Designing a minibinder against an LmbE family deacetylase

The target was an LmbE family N-acetylglucosaminyl deacetylase from Actinomycetota.

Target sequence: MAGRAGVTHAKGRWGGAVSSGQKPVAEDARVTDVSVPVGNPRPDDEIERVLAIVAHPDDIDFGGAGTVAKWTRAGIEVSYCIVTDGQAGGFEPDRDRAEMPAVRRAEQTTAAEHVGVHDLHFLGYEDGSVEPTRELIRDLVRVIRQVRPHRLLGQSPERNWSRLPVSHPDHMATAEATVRAFYPAAGNPYAFPELEADGLKAWDVGELWMMEHPERNHYVDITDVYDAKLAALMSHASQHQNPDGLPTMIQGWMRENAATAGFPEGHLAEPFTVIRLR

Starting binder sequence: SFWRFLVRLFDLLAKLFGGDERAGEKAMQFLMNLDRHHPRAFNPLISDEELEEIARRAAREVNEERRERGEIVSDDDIIDADDAVEAARRRYGR

Computed backbone of the complex, before any changes:
């Protein structure tokens, strides 16, 4: 019965102690084995290095730039791995497509500087054609073993069926490859013996933070780093025809996240799904 | 990415809703309404007719919410349904 889920559909792990009028899952405490667990990330002062892995330039900035800024200001070293150059981005037919990889890399590099990130890895895969191949997973494992992160930040492999377009195929493929690299491949010396032979020794990453997963279990208050997030987003000039509206859109979304998390009114938050293996 | 799509759609909405600070607030509330109540608006295979109906419905719903919050003081505070439909028609750069 692998496919799945739910204390109430396949599981009777809790006995029938619940009577009418109250459910055993009022806040769904009983469903940790069929849904995402309660978020329990390690404290930031126990974290030395983080690696973020995403499909396209700007993905990190929309999903987690505020959180990254908080990490780097706390002394955590954060590295980025961007799988494609986002060269299929934009709808302007007269844009010179041969120049887009260099433009997008420069924009991402500038965005990263605004949040204290200086180590970027661009894998050069083709935008729109990402698959979770052995080759992609090996490239991700290579970067993981080079960086030796305690925490990965990635995208969600969980398809959002109610809003299918948010589950872009490149995001799904990158997220799947990231999860396979996170567990079991990066920590298994036999998964990619060619990497071991090159001196890149197996490395266990303790936790995975996913952006855009439909079931959020952790929120980061980014109110005092919002200006850094906005500066990072504004660095992607090739992707905005009219950037004047961007602050309003982002604040609205981040304010709703903060309200959902129960943060004080006027605060801004980024949501995550955190999976801790150790 | 979907975020880039949302940014582009927001810019279109804000421009069509008047291009000022008030238009940005209307655009944000309209997008949030689509996300919460009309996720079929983000289905790339939706017919133009269904999308236009959704856009008009979303505009009415947001205007009612703005009215309940006391945010409508003049006609400039109202989302024009024809502007919402035009933004929907151009959501993929058409």
């Amino acid at each position: 019965m692998a496919g799945r889920a739910g204390v109430t559909h396949a599981k009777g792990r809790w006995g029938g102690a619940v009577s009418s009028g109250q459910k055993p899952v009022a806040e769904d405490a009983r469903v940790t084995d069929v849904s995402v667990p309660v978020g329990n990330p390690r404290p930031d002062d126990e974290i030395e290095r983080v690696l973020a892995i995403v499909a396209h330039p700007d993905d990190i900035d929309f999903g987690g730039a505020g959180t990254v800024a908080k990490w780097t200001r706390a002394g955590i070293e954060v590295s980025y791995c961007i799988v494609t150059d986002g060269q299929a981005g934009g709808f302007e037919p007269d844009r010179d497509r041969a120049e887009m990889p260099a433009v997008r890399r420069a924009e991402q590099t500038t965005a990263a500087e605004h949040v204290g990130v200086h180590d970027l890895h661009f894998l050069g895969y083709e935008d729109g054609s990402v698959e979770p191949t052995r080759e992609l997973i090996r490239d991700l494992v290579r970067v993981i073993r080079q960086v030796r992160p305690h925490r990965l930040l990635g995208q969600s492999p969980e398809r959002n069926w109610s809003r299918l377009p948010v589950s872009h195929p490149d995001h799904m493929a990158t997220a799947e490859a990231t999860v396979r690299a996170f567990y079991p491949a990066a920590g298994n010396p036999y998964a990619f013996p060619e990497l071991e032979a090159d001196g890149l020794k197996a490395w266990d990453v303790g936790e995975l933070w996913m952006m855009e997963h439909p079931e959020r279990n952790h929120y980061v208050d980014i109110t005092d780093v919002y200006d850094a997030k906005l500066a990072a987003l504004m660095s992607h000039a090739s992707q905005h025809q009219n950037p004047d509206g961007l602050p309003t859109m982002i604040q609205g979304w981040m304010r709703e996240n903060a309200a959902t998390a129960g943060f004080p009114e006027g605060h801004l938050a980024e949501p995550f799904t955190v999976i801790r293996l150790r | 990415s979907f975020w880039r799509f949302l940014v582009r759609l927001f810019d279109l909405l804000a421009k069509l809703f008047g291009g000022d600070e008030r238009a940005g607030e209307k655009a944000m509330q309209f997008l949030m309404n689509l996300d919460r109540h009309h996720p079929r608006a983000f289905n790339p295979l939706i017919s133009d007719e269904e999308l236009e109906e959704i856009a008009r419905r979303a505009a009415r719903e947001v205007n009612e919410e703005r009215r309940e919050r006391g945010e409508i003081v003049s006609d400039d505070d109202i989302i024009d349904a024809d502007d919402a439909v035009e933004a929907a028609r151009r959501r993929y750069g058409r």

All structures and outcomes here were computed rather than measured, each effect coming from a comparison of predicted interfaces.

1. The first variant combined W3N in the binder's first helix with M32Y in its second. Computed binding went down sharply, and the starting design remained the lead. Trp3 had rested against the target's Phe62, Met249, Ile250 and Trp253 and made a hydrogen bond to its Glu212, while Met32 had lain against the target's Trp253 and Glu256. The variant could not be placed reliably on the target. A small, polar asparagine is a poor substitute for an indole ring in such hydrophobic surroundings, but the tyrosine may also have fitted badly, and the two effects could not be separated.

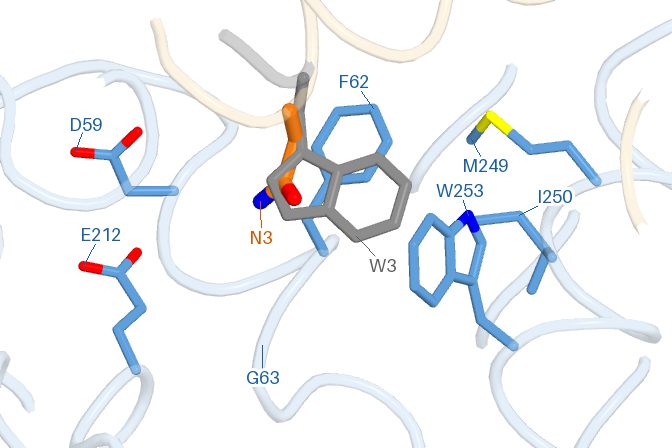
The W3N replacement near the target's Phe62, Glu212, Met249, Ile250 and Trp253, with the old side chain in gray, the new one in orange and target residues in blue. In every panel, a dashed line is a polar contact in that particular model; some don't hold up in repeat predictions, and the text doesn't count them.

2. With Y92L, in a loop near the binder's C-terminus, computed binding was essentially unchanged, and the lead stayed as it was. Neither tyrosine nor leucine made lasting contact with the target, which probably explains the indifference. Elsewhere, the binder's Val7 lost touch with the target's Leu246, and its Leu31 with Trp253, at no evident cost.

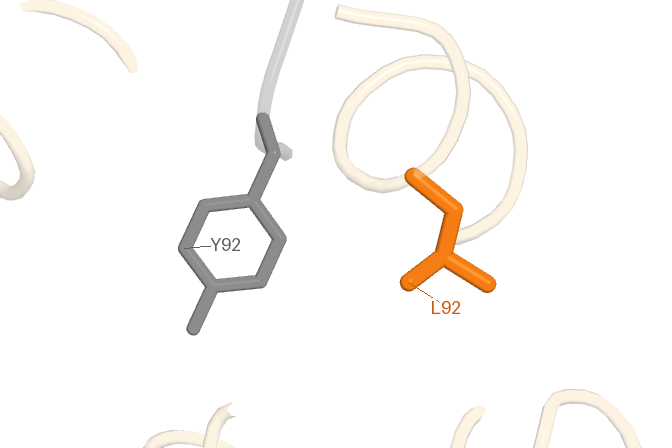
The Y92L replacement, with the old binder laid onto the new pose and no target residue close enough to be drawn.

3. F10W in the first helix was paired with R36M in the second. Computed binding went down steeply, and both were discarded. The binder's Phe10 had covered Gly245, Thr248 and Met249 on a target helix, and its Arg36 had formed a salt bridge with Glu256 farther along that helix. No dependable binding arrangement emerged for the variant. Tryptophan may have been too bulky, and methionine cannot pair with a carboxylate, so either replacement could have been responsible.

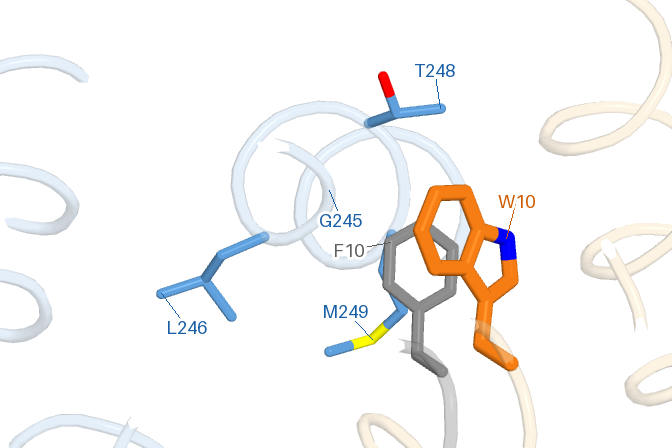
The F10W replacement beside the target's Gly245, Leu246, Thr248 and Met249.

4. The replacement D35N, in the second helix, made computed binding go up, and this variant became the current lead. The binder's Asp35 had touched the target's Arg163 and Trp253, engaging the arginine through both a salt bridge and a backbone hydrogen bond. Asn35 kept the backbone bond and the contact with Trp253, and exchanged the salt bridge for an ordinary hydrogen bond. Why this helped was not obvious from the contacts. One possibility is that a neutral amide is easier to bury beside an aromatic ring than a charged carboxylate.

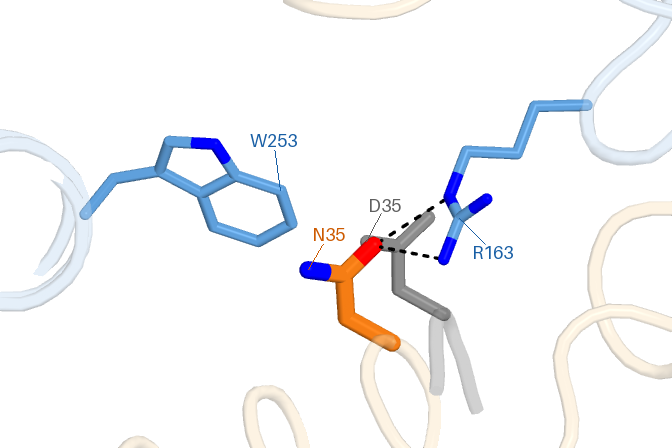
The D35N replacement with the target's Arg163 and Trp253.

5. P39I altered the binder loop after the second helix. Computed binding went down by a wide margin, so the proline was retained. Pro39 had only grazed the target's Ser162 and Arg163, whereas isoleucine pressed against both, and the binder shifted on the target. Its Phe2 gained contact with the target's Trp253 and its Val7 with Phe62, while its Arg4 stopped resting on Gln239. Proline restricts the backbone, so it may have held the loop in a useful shape. Closer local contact did not guarantee a better predicted interface.

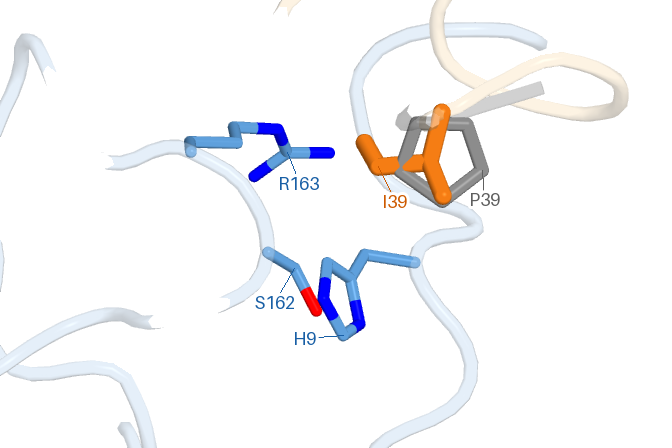
The P39I replacement near the target's His9, Ser162 and Arg163.

6. When G24Y was introduced in the second helix, computed binding went up, giving a new lead that also carried Asn35. Having no side chain, the binder's Gly24 had merely brushed the target's Thr248. Tyrosine reached across Asp244, Gly245 and Thr248 on the target and formed a hydrogen bond with its Asn242. The binder's Val7 also gained contact with the target's Phe62, and its Pro44 with Leu164. The likely benefit was a ring covering previously unused surface, with a hydroxyl suited to the polar edge. Replacing glycine may also have steadied the helix.

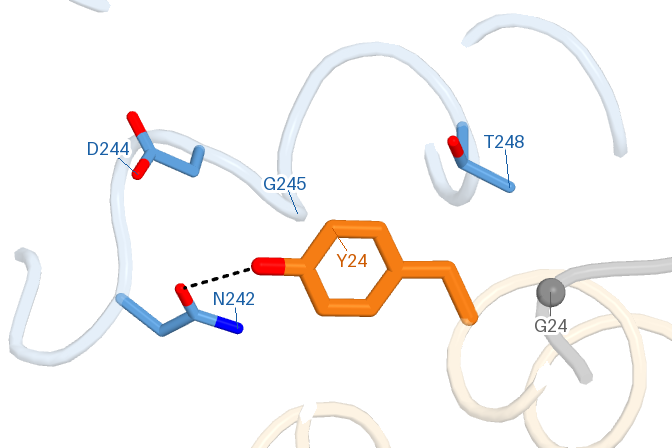
The G24Y replacement with the target's Asn242, Asp244, Gly245 and Thr248.

7. Computed binding went down with F10L, in the first helix, and the current lead kept its phenylalanine. Leucine still met the target's Thr248 and Met249 but no longer reached Gly245. Other contacts disappeared too: the binder's Trp3 left the target's Met254, Val7 left Phe62, and Tyr24 left Asp244. A glycine exposes a flat stretch of helix, which a phenyl ring probably covers better than a shorter, branched side chain. Together with the third variant, this suggested a close fit for phenylalanine, although tryptophan had not been tested alone.

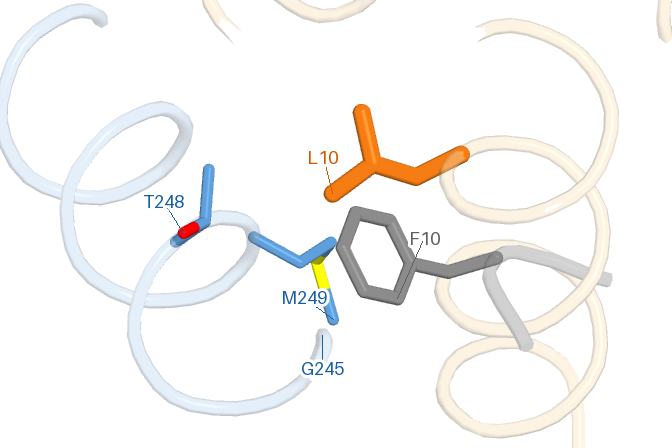
The F10L replacement beside the target's Gly245, Thr248 and Met249.

8. On its own, R36N in the second helix made computed binding go down dramatically, and it was dropped. The binder's Arg36 had supplied the salt bridge to the target's Glu256, and with asparagine the prediction no longer settled on a credible complex. Asparagine can form hydrogen bonds, but it is short and uncharged, so the result pointed to a need for arginine's reach, its charge or both. Losing arginine might therefore have been enough to explain the third variant as well.

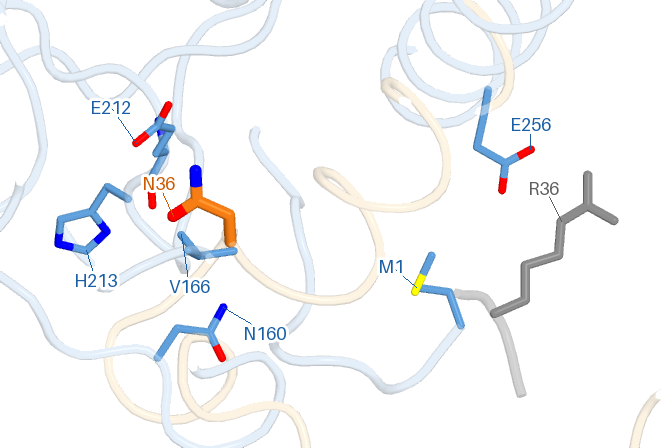
The R36N variant laid onto the earlier design's pose, with target residues including Glu212, His213 and Glu256.

9. L6Y in the first helix was combined with L31W in the second. Computed binding held about level, and neither was carried forward. The binder's Leu6 had touched the target's Met249 and Trp253, whereas Tyr6 touched Val166 and Trp253. Trp31 settled against Met249 and Trp253, which Leu31 had only skimmed. Meanwhile, the binder's Phe2 moved from the target's Arg163 and Pro165 to His171 and Glu212, and its Trp3 lost contact with Trp253. The larger rings seemed to redistribute the packing without improving it.

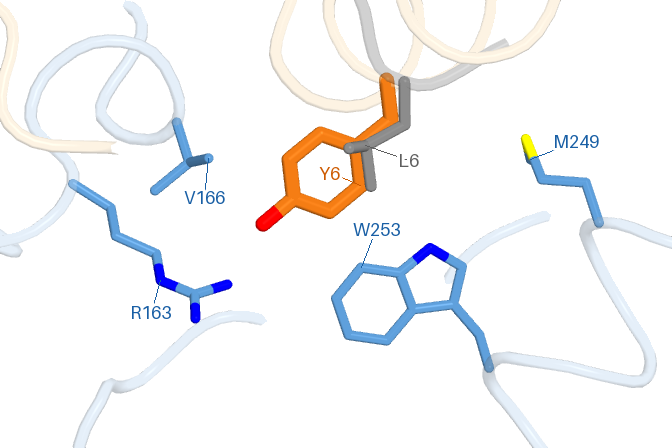
The L6Y replacement among the target's Arg163, Val166, Met249 and Trp253.

10. V7E placed a glutamate in the first helix. Computed binding went up, and Glu7 joined Asn35 and Tyr24 in the current lead. Valine had lain against the target's Phe62 and Met249. Glutamate gave up Phe62 but kept Met249, and it reached His240 in a target loop, lying against it and forming a hydrogen bond. The binder's Leu6 lost contact with the target's Met249, and its Pro44 with Leu164. The site apparently suited a side chain with a nonpolar stem to lie along methionine and a polar tip to meet histidine.

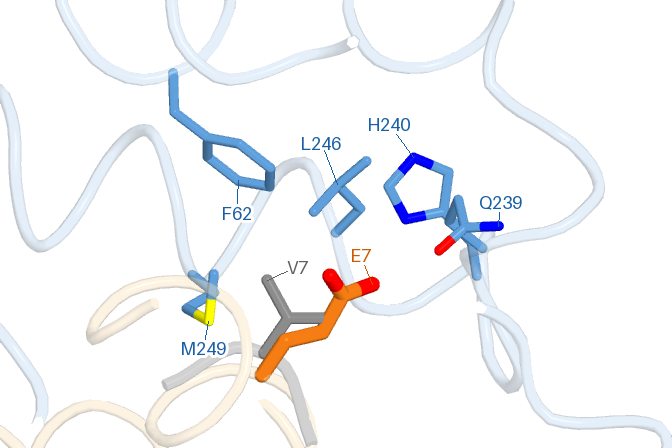
The V7E replacement with the target's Phe62, Gln239, His240, Leu246 and Met249.

11. After R4K, also in the first helix, computed binding hardly moved, and the lead kept arginine. The binder's Arg4 had formed a salt bridge with the target's Asp58, rested on Gln239 and hydrogen-bonded to that residue's backbone, but it also lay near the target's positively charged Arg104. Lysine made only a hydrogen bond to Gln239. Losing an attraction and a repulsion together may have left the balance unchanged. Salt bridges evidently needed to be judged along with their neighbors.

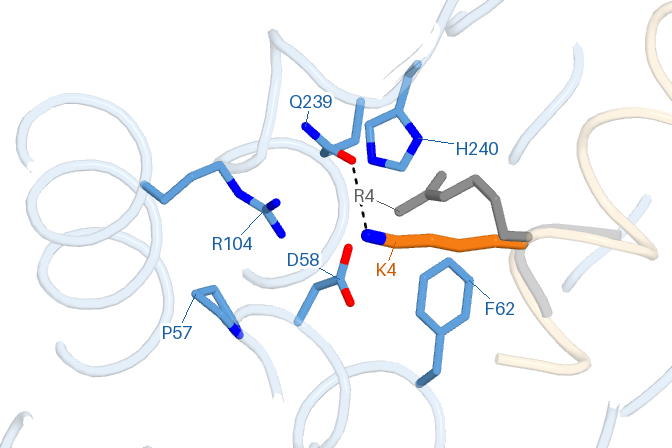
The R4K replacement near the target's Asp58, Phe62, Arg104, Gln239 and His240.

12. The variant with D11L, farther along the first helix, saw computed binding go down and was set aside. The binder's Asp11 had rested against the target's Asn242. Leucine kept that contact and added Gly245. Elsewhere, the binder's Trp3 traded the target's Met254 for Ile250, and its Met28 lost contact with Trp253. Leucine may have been ill suited to this polar edge, or it may have disturbed the packing at the center of the interface.

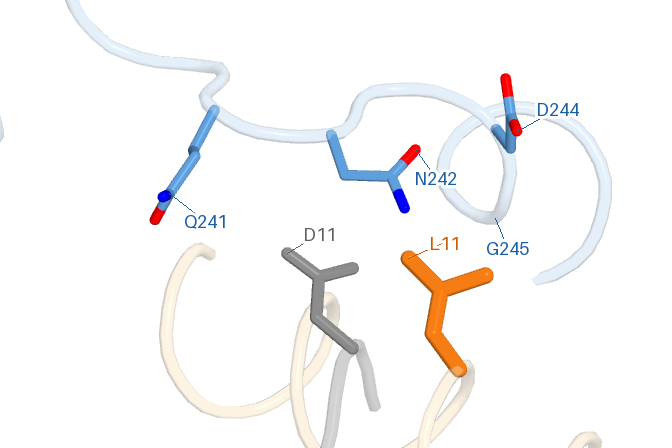
The D11L replacement beside the target's Gln241, Asn242, Asp244 and Gly245.

13. R36H put histidine in the second helix. Computed binding went down heavily, leaving the current lead in place. As with asparagine, the binder lost the arginine that had paired with the target's Glu256 and could not be positioned with any certainty. Histidine is shorter than arginine and mostly uncharged at neutral pH. Every variant lacking Arg36 had now fared much worse, which strengthened the inference that a long, positive side chain was needed.

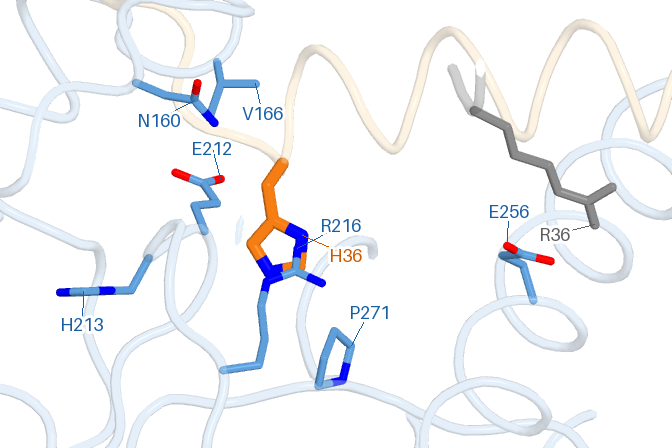
The R36H variant laid onto the earlier design's pose, with target residues including Glu212, His213, Arg216 and Glu256.

14. With D11Q in the first helix, computed binding went down, so aspartate stayed. Glutamine preserved the contact with the target's Asn242 and added a hydrogen bond to its backbone. The binder's Leu31 gained contact with the target's Met249, but its Met28 again lost Trp253. Since both leucine and glutamine did worse, polarity alone could not explain the preference. Aspartate's compact size or negative charge may have mattered, as may the Met28 contact that both variants lost.

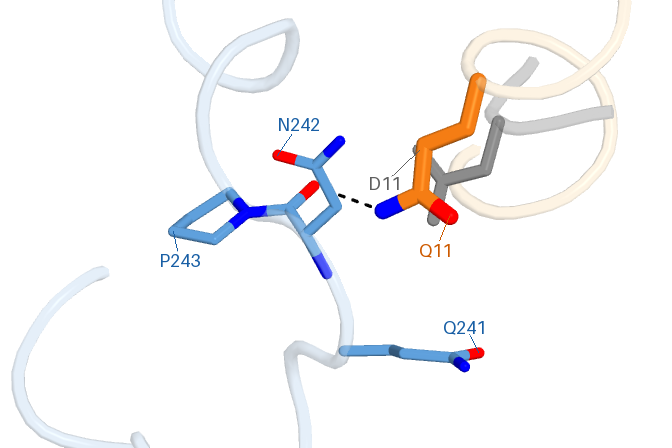
The D11Q replacement beside the target's Gln241, Asn242 and Pro243.

15. M32L in the second helix came together with A88L in the fourth. Computed binding went up, and both were carried forward. Like methionine before it, the binder's Leu32 lay against the target's Trp253 and Glu256, while position 88 had no persistent target contact with either side chain. The contacts therefore did not explain the gain. The less flexible Leu32 might have fitted more neatly, or Leu88 might have stabilized the binder's fold, but neither was tested alone.

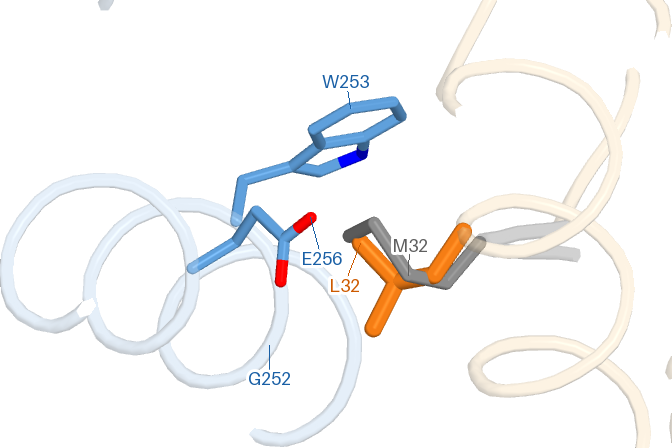
The M32L replacement with the target's Gly252, Trp253 and Glu256.

This last variant was the best overall, carrying V7E, G24Y, M32L, D35N and A88L. Its computed binding was far above that of the starting design, and its interface was predicted with confidence.

Final binder sequence: SFWRFLERLFDLLAKLFGGDERAYEKAMQFLLNLNRHHPRAFNPLISDEELEEIARRAAREVNEERRERGEIVSDDDIIDADDAVEALRRRYGR

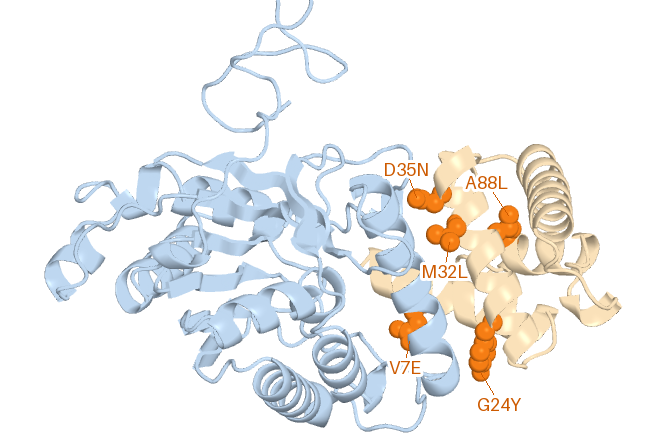
The whole final complex, with the target in pale blue, the binder in pale orange and the side chains that differ from the start as orange spheres.

The predictions favored a binder whose first two helices laid hydrophobic side chains over the target helix bearing Met249 and Trp253. The binder's Trp3, Leu6, Met28 and Leu32 gathered around Trp253, although their separate contributions were not isolated, and its Phe2 rested on the target's Pro165 and Val166. Aromatic rings were preferred near the target's Gly245 and Thr248, with phenylalanine at binder position 10 and tyrosine at 24.

Around this core, the predictions favored specific polar partners from the binder: arginine at 36 for the target's Glu256, neutral asparagine at 35 for Arg163, glutamate at 7 for His240, and aspartate at 11 beside Asn242. Position 4 accepted either arginine or lysine. The changes to avoid were shortening and neutralizing Arg36, shrinking Phe10, putting leucine or glutamine at 11, exchanging Pro39 for isoleucine, and combining asparagine at 3 with tyrosine at 32. Adding bulk at positions 6 and 31 together brought no predicted benefit.